The target is the cyclic-phosphate processing Receiver domain-containing protein from unclassified Deltaproteobacteria.

Target sequence: MLSQLDAMPGGCVFDDFNSQEEQPSILALEDEDYRIGVFEEMFAPHTVVATDFVPEFLKLAERGSWRLILMDHDLSTEADAITGVDASIYLADPEGAAFAASSHTPIVVHSLNLPAAGEMLKCLWTWEGPLIRVPFHRLPEYGSWLMSLIG

Starting minibinder sequence: MPEFEFILPDKNGERLIIAYEGGKIYYMDEDGEWQEIESEEELRELLKSKLASEEQLNFFVEALLSQ

Predicted structure:
Amino acid sequence: MLSQLDAMPGGCVFDDFNSQEEQPSILALEDEDYRIGVFEEMFAPHTVVATDFVPEFLKLAERGSWRLILMDHDLSTEADAITGVDASIYLADPEGAAFAASSHTPIVVHSLNLPAAGEMLKCLWTWEGPLIRVPFHRLPEYGSWLMSLIG
Amino acid sequence: MPEFEFILPDKNGERLIIAYEGGKIYYMDEDGEWQEIESEEELRELLKSKLASEEQLNFFVEALLSQ
Repeated sequence: MLSQLDAMPGGCVFDDFNSQEEQPSILALEDEDYRIGVFEEMFAPHTVVATDFVPEFLKLAERGSWRLILMDHDLSTEADAITGVDASIYLADPEGAAFAASSHTPIVVHSLNLPAAGEMLKCLWTWEGPLIRVPFHRLPEYGSWLMSLIG
Repeated sequence: MPEFEFILPDKNGERLIIAYEGGKIYYMDEDGEWQEIESEEELRELLKSKLASEEQLNFFVEALLSQ
């Protein structure tokens, strides 16, 4: 059982009963630490959870209660071809658990690979929440606006 | 390709697609053609049925018009 032991000093859950900080609210499919840092600054005090591994991303999306999902396309320097397009396909499956839990959550597609970003938006055809496409280098310009979407 | 797109889904599979390009705001019509949104009132009407609250509508409209 990991719940209360994870609250130990030096690496533990730091919030015990503060409703504002009980759950992370922003989910990111992202491999680059610099970009994750930008997200954390843009959306403070919201907690960002990031992964570059598509199966983990989908499992996290199954939790639900995310206020925003941020998605890149290029996730690895290695050659197994799993990308943001793959994540988009699985996320958008109306029979899938991730769709059931998260389908109304706003998604930002921020890839600088414009053809891939377009493909991701096509794959997300079934999504029930807002989709935003904005290249990463322009994303901070929209920070206040994105914060208003997530309340 | 526009640098910014905002897409609101429709349950019938029709999307409201709004783009910002060159200091102007556009939407995608039923024929797949971009049409300029020429007034705040027009933008509000397009968005009104798709957003959950007046507060979100106001913030979104303000953000798009200030780009």

Every structure and outcome here is a computed prediction, and none comes from an experiment.

The first step makes two swaps in the binder's first strand, E5A and F6M. E5 pairs its backbone with the target's R133 and forms a salt bridge to it, while F6 rests against the target's P130, I132 and W145. The predicted interaction suffers. A5 keeps only the backbone pairing and M6 hardly reaches the target, so either loss could be responsible. The starting design remains the reference, the best design so far and the basis for the next step.

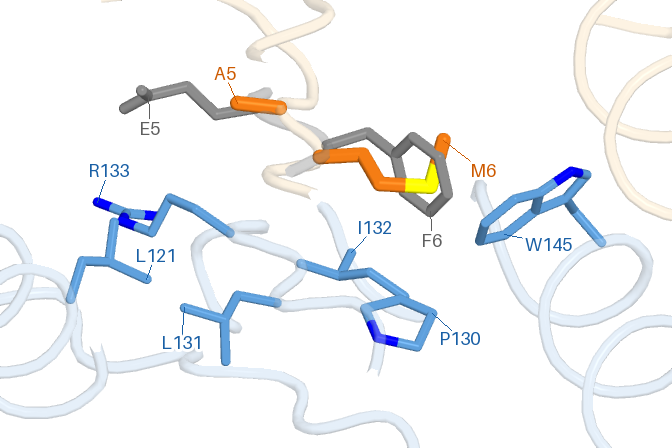
E5A and F6M near target residues P130, I132, R133 and W145, with old side chains gray, new ones orange and the target's residues blue. Only one of the repeated predictions is pictured each time, with dashes for its possible hydrogen bonds; the description keeps to bonds found in a majority of the models.

E3Q removes the charge from a binder residue that forms a salt bridge with the target's R138. The variant is predicted to bind worse. Q3 only brushes R138 and its surroundings, and since glutamine is about the size of glutamate, the lost charge is the likely cause.

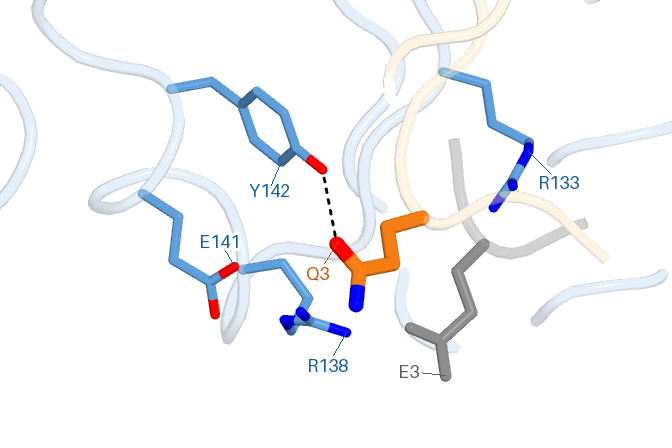
E3Q beside target residues R133, R138, E141 and Y142.

Let's talk about P2N and E5K. The binder's P2, in the opening loop, makes a backbone hydrogen bond to the target's R133, which is also E5's partner. The pair hurts predicted binding. The variant cannot be placed reliably on the target, so its contacts are unknown, though a lysine facing an arginine would plausibly turn attraction into repulsion.

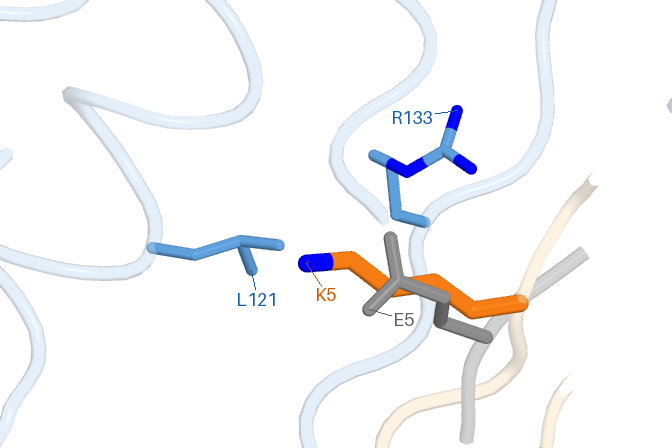
E5K laid onto the earlier design's pose, near target residues L121 and R133.

G13I puts a branched side chain on the binder's second strand, where the glycine has no lasting contact with the target. Following this swap, predicted binding is greatly reduced. No dependable pose emerges, and contacts do not explain the loss. Glycine may allow a backbone shape that isoleucine cannot adopt.

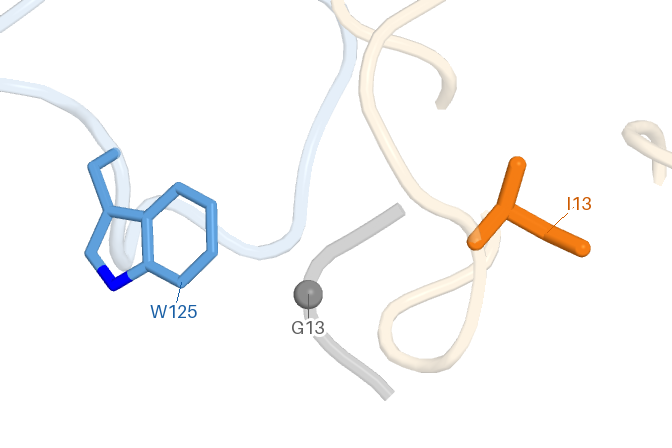
G13I laid onto the earlier design's pose, beside the target's W125.

The next step combines F4G and E38K. The binder's F4 lies against the target's I132, V134, Y142 and W145, while E38 sits in a binder loop with no stable target contact. Engineered into the reference, the pair tightens predicted binding, and both swaps are carried forward. G4 only grazes the target and K38 still makes no steady contact, but the binder's F6 trades the target's P130 for Y142, and its R15 gains hydrogen bonds to the target backbone at W125 and W127. Removing the ring may let the strand settle differently, although E38K could also contribute.

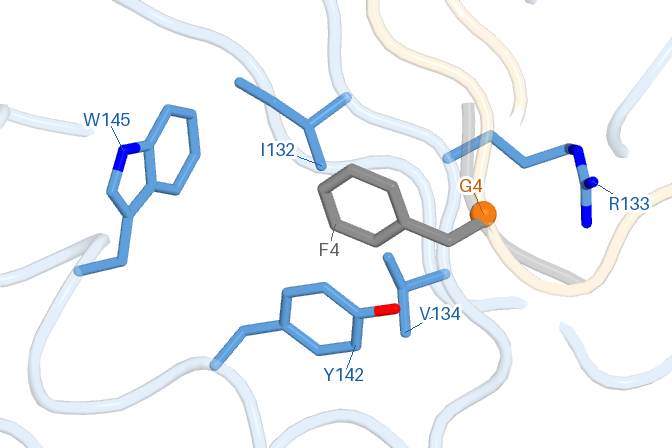
F4G among target residues I132, V134, Y142 and W145.

F6Y adds a hydroxyl to the binder ring that now sits among the target's I132, Y142 and W145. What this does to predicted binding, relative to the reference, is reduce it sharply. The variant has no trustworthy pose. A likely reading is that this greasy site has neither room nor a hydrogen-bond partner for the hydroxyl.

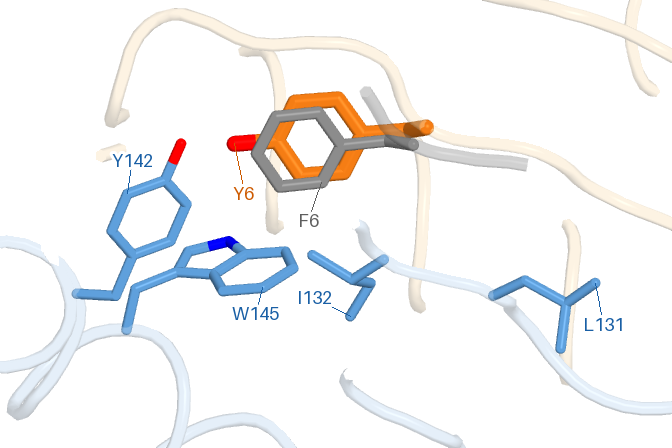
F6Y with target residues L131, I132, Y142 and W145.

E3D shortens a binder side chain that by now only skims the target around R138, and F6E replaces the same phenylalanine with an acid. The modelled interaction suffers badly, and no reliable placement is found. Burying a charge among hydrophobic residues would be costly, but this step does not separate the swaps.

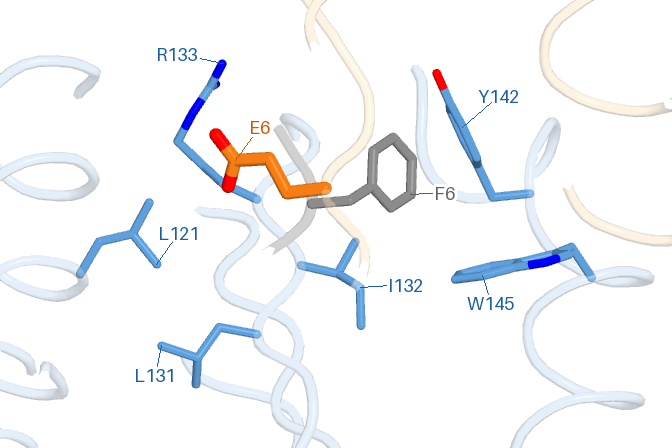
F6E laid onto the earlier design's pose, near target residues I132, Y142 and W145.

E55S and Q56Y alter the loop before the binder's second helix. E55 leans on the target's S148, while Q56 contacts the target's S148 and L149 and makes hydrogen bonds involving W145 and S148. This variant is expected to bind worse. S55 loses touch, and Y56 lies against the target's P130 and L149 without those hydrogen bonds, which suggests the new packing does not repay what is lost.

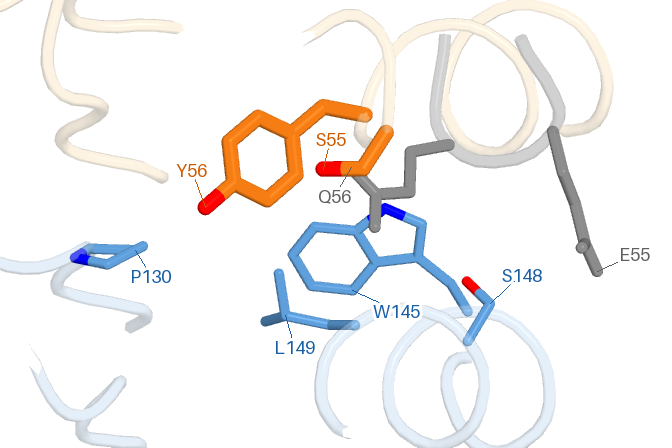
E55S and Q56Y near target residues P130, W145, S148 and L149.

Consider E5M and F6L, which replace the binder's salt-bridge partner for the target's R133 and its ring against the target's I132, Y142 and W145. Together they hurt predicted binding severely. M5 retains just the backbone pairing, and L6 reaches only W145. Hydrophobic character alone seems a poor substitute for a matched charge and a well-fitted ring.

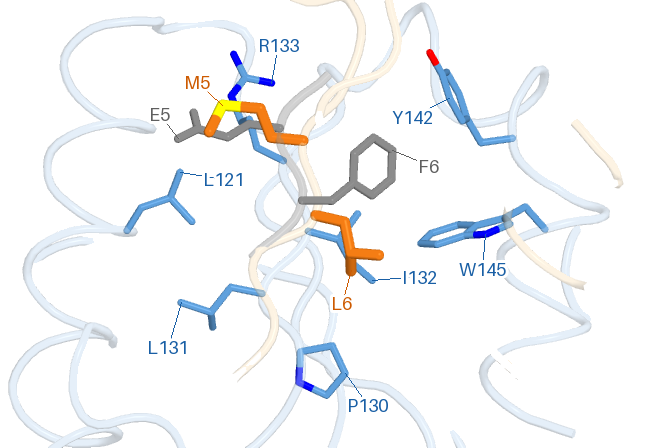
E5M and F6L with target residues I132, R133, Y142 and W145.

F6Y now comes with F59I, in the binder's second helix. Both phenylalanines touch the target's Y142 and W145. Following these swaps, computed binding is much reduced, with no credible pose. Since F6Y does similar damage alone, we learn little about F59I.

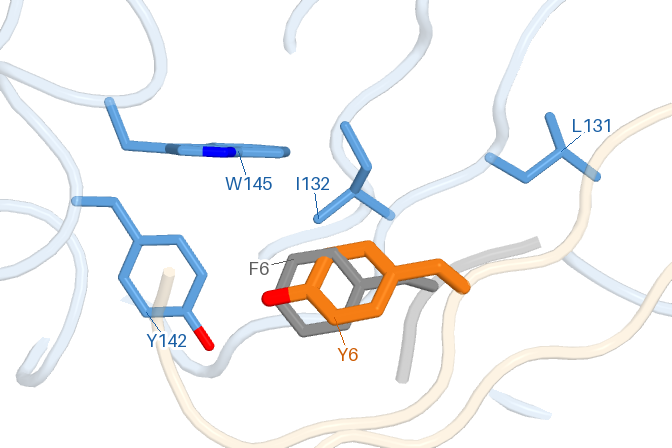
F6Y beside target residues L131, I132, Y142 and W145.

The next swaps are R15K and F59E. From the binder's second strand, R15 lies on the target's W125 and hydrogen-bonds to the backbone of W125 and W127, while the binder's F59 meets the target's Y142 and W145. Built into the reference, the pair greatly tightens predicted binding, and this variant becomes the new reference.

K15 keeps the arginine's contacts, and E59 lies against the target's S144 and W145. The binder's first strand also gains packing: F6 on the target's V134, I7 on its W125 and L8 on its W145. Losing a bulky ring may let that strand seat more closely, but neither swap can take the credit alone.

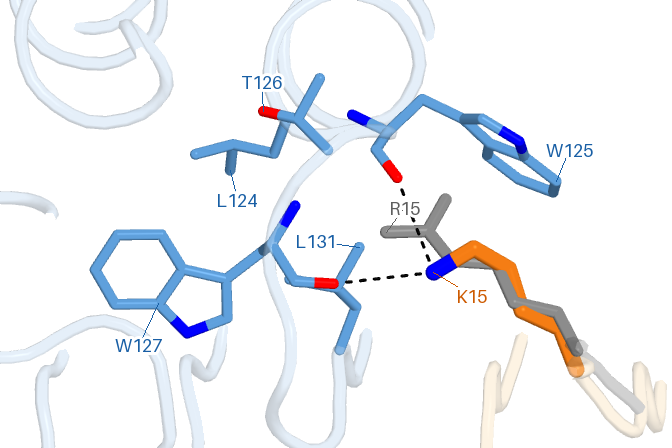
R15K near target residues L124, W125, T126 and W127.

G4H restores a side chain where the binder's glycine only grazes the target's R133 and V134. Its predicted effect on binding is to improve it, so H4 joins the reference. The histidine fits against the target's V134, P135, R138 and Y142 and hydrogen-bonds to Y142. A compact ring with polar atoms probably suits this partly polar patch, offering a bond that the original phenylalanine cannot make.

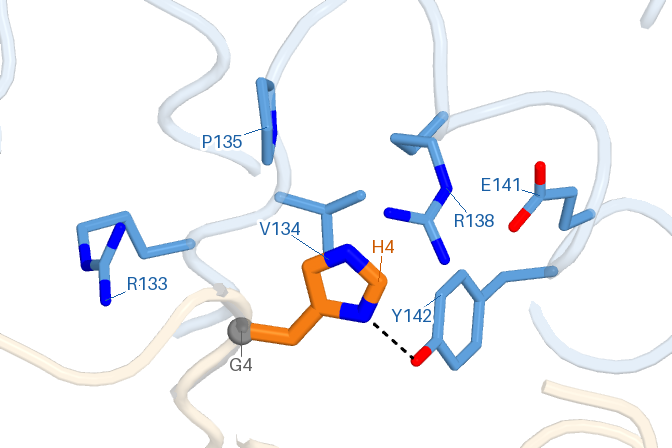
G4H among target residues V134, P135, R138 and Y142.

I7E and F60M come together. The binder's I7 pairs backbones with the target's L131 and touches both L131 and W125, while F60, in the second helix, meets the target's W145. The predicted interaction is essentially unaffected, and the reference stays. E7 loses W125 but holds on to L131, and M60 still reaches W145. The backbone pairing may matter more at binder position 7 than the exact side chain.

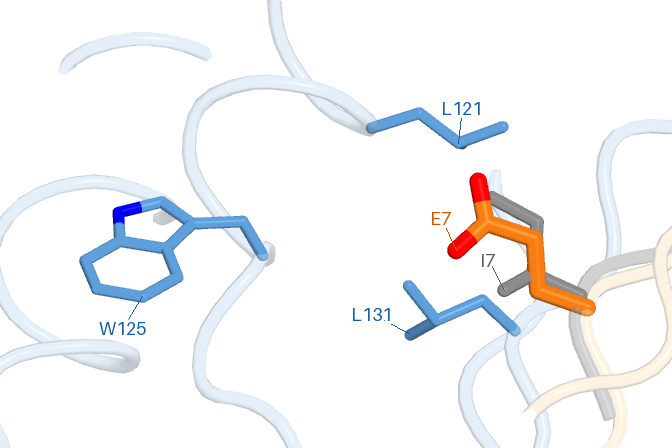
I7E beside target residues L121, W125 and L131.

Q56M changes a binder loop residue that rests on the target's S148 and L149. The variant is predicted to bind about as well and is not kept. M56 makes only glancing contact with the target's W145 and S148, so the glutamine's packing probably contributes little in this reference.

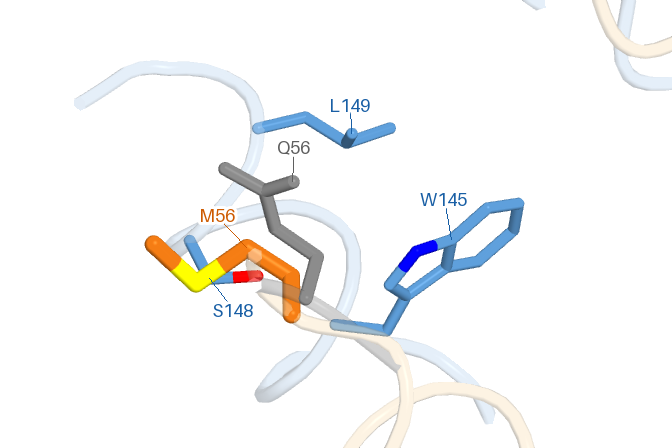
Q56M near target residues W145, S148 and L149.

Let's turn to M1Y and F60W. The binder's M1 lies across the target's L114, G118 and R133, and its F60 touches the target's W145. These swaps hurt predicted binding badly. Y1 shifts to the target's L114 and P115, W60 spreads over its P130, W145 and L149, and the binder's H4, L8 and E59 each lose some packing. The larger rings may disturb the fit nearby, though their shares of the loss are unknown.

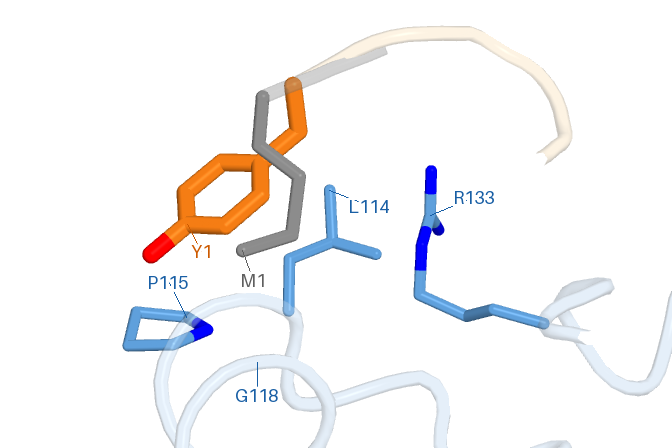
M1Y with target residues L114, P115, G118 and R133.

E3Q returns, now with E59D. The binder's E3 only skims the target's R133, P135 and R138, while its E59 lies along the target's S144, W145 and S148. Following the swaps, predicted binding is about the same, and the reference stands. Q3 remains peripheral, and D59 keeps S144 and W145. E3Q may be tolerated this time because there is no longer a salt bridge to lose, though compensation by E59D is possible.

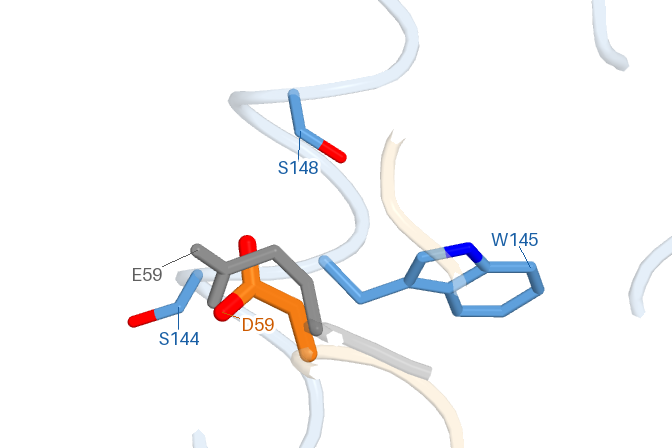
E59D beside target residues S144, W145 and S148.

Y20R changes a residue of the binder's second strand that just reaches the target's R138, and E59Q neutralizes the glutamate lying by the target's S144, W145 and S148. Introduced into the reference, they roughly preserve predicted binding and are not carried forward. R20 gains a salt bridge to the target's E141 and a hydrogen bond to its Y142, but sits near the positive R138, so gains and costs may cancel. Q59 still touches S144 and W145, suggesting that a charge is not essential there.

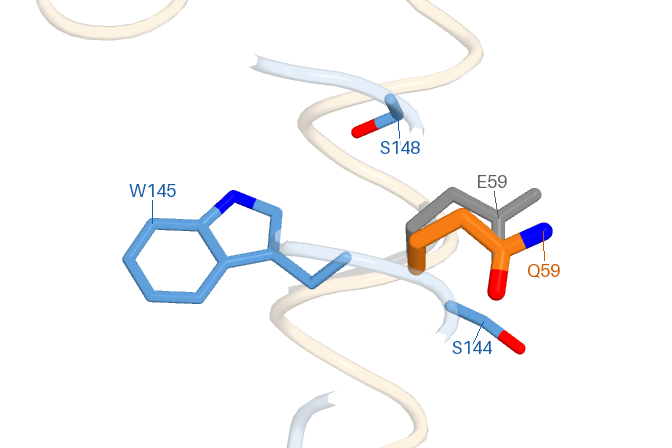
E59Q beside target residues S144, W145 and S148.

L8H and K15I change one residue in each of the binder's first two strands. L8 touches the target's W145, and K15 lies on the target's W125 while bonding to the backbone of W125 and W127. What the pair does to predicted binding is reduce it greatly. The binder shifts on the target, leaving H8 without steady contact and I15 against the target's P135. Isoleucine's side chain cannot donate hydrogen bonds and histidine is more polar than leucine, so either could help dislodge it.

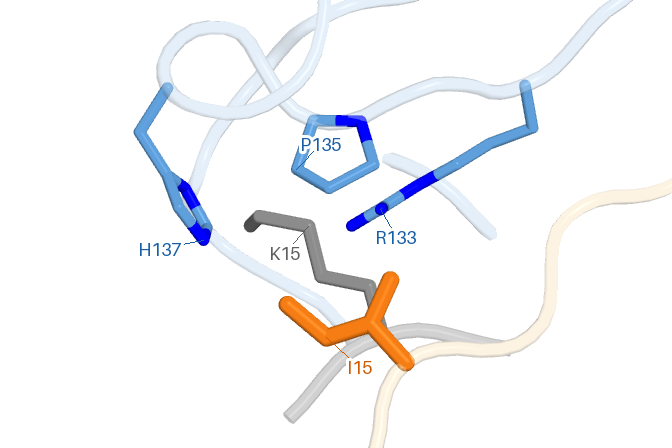
K15I, with the old binder laid onto the new pose, near target residues R133, P135 and H137.

The best design overall is the reference established by G4H. It differs from the start by F4H, R15K, E38K and F59E, is predicted to bind far better, and has a confidently modelled interface.

Final sequence: MPEHEFILPDKNGEKLIIAYEGGKIYYMDEDGEWQEIKSEEELRELLKSKLASEEQLNEFVEALLSQ

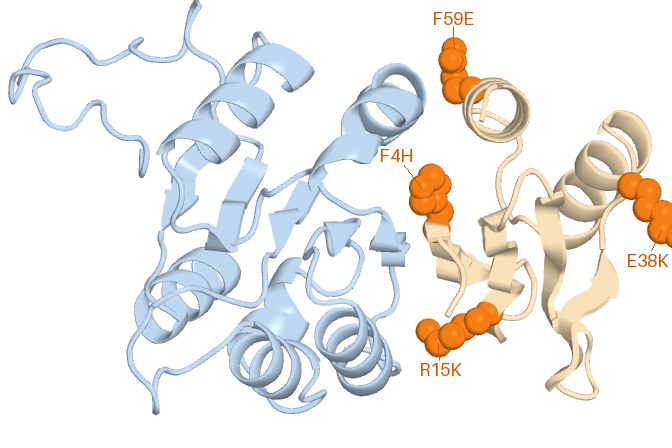
The whole final complex, with the target pale blue, the binder pale orange and the side chains that differ from the start as orange spheres.

Against this target, the predictions favor a binder strand whose positions 5 and 7 pair backbones with the target's R133 and L131. Along it they favor histidine at 4, hydrogen-bonding to the target's Y142, glutamate at 5 facing its R133, and phenylalanine at 6 among its I132, V134, Y142 and W145. They also favor leucine at binder position 8 against the target's W145, and a long hydrogen-bond donor such as lysine at 15 for the target's W125–W127 loop. At binder position 59, a modest polar side chain such as glutamate, aspartate or glutamine appears suitable. Single swaps support the choices at 4 and 6, while the rest are inferred from paired swaps.

Binder positions 7, 56 and 60 allow some side-chain variation, and an acid at 3 seems useful only when it reaches the target's R138. The predictions argue against replacing the binder's F6, even with tyrosine, or putting a bulky residue at its G13. Less directly, they also disfavor losing the acid at binder position 5, removing the donor at 15, and placing larger aromatic side chains at 1 and 60 together.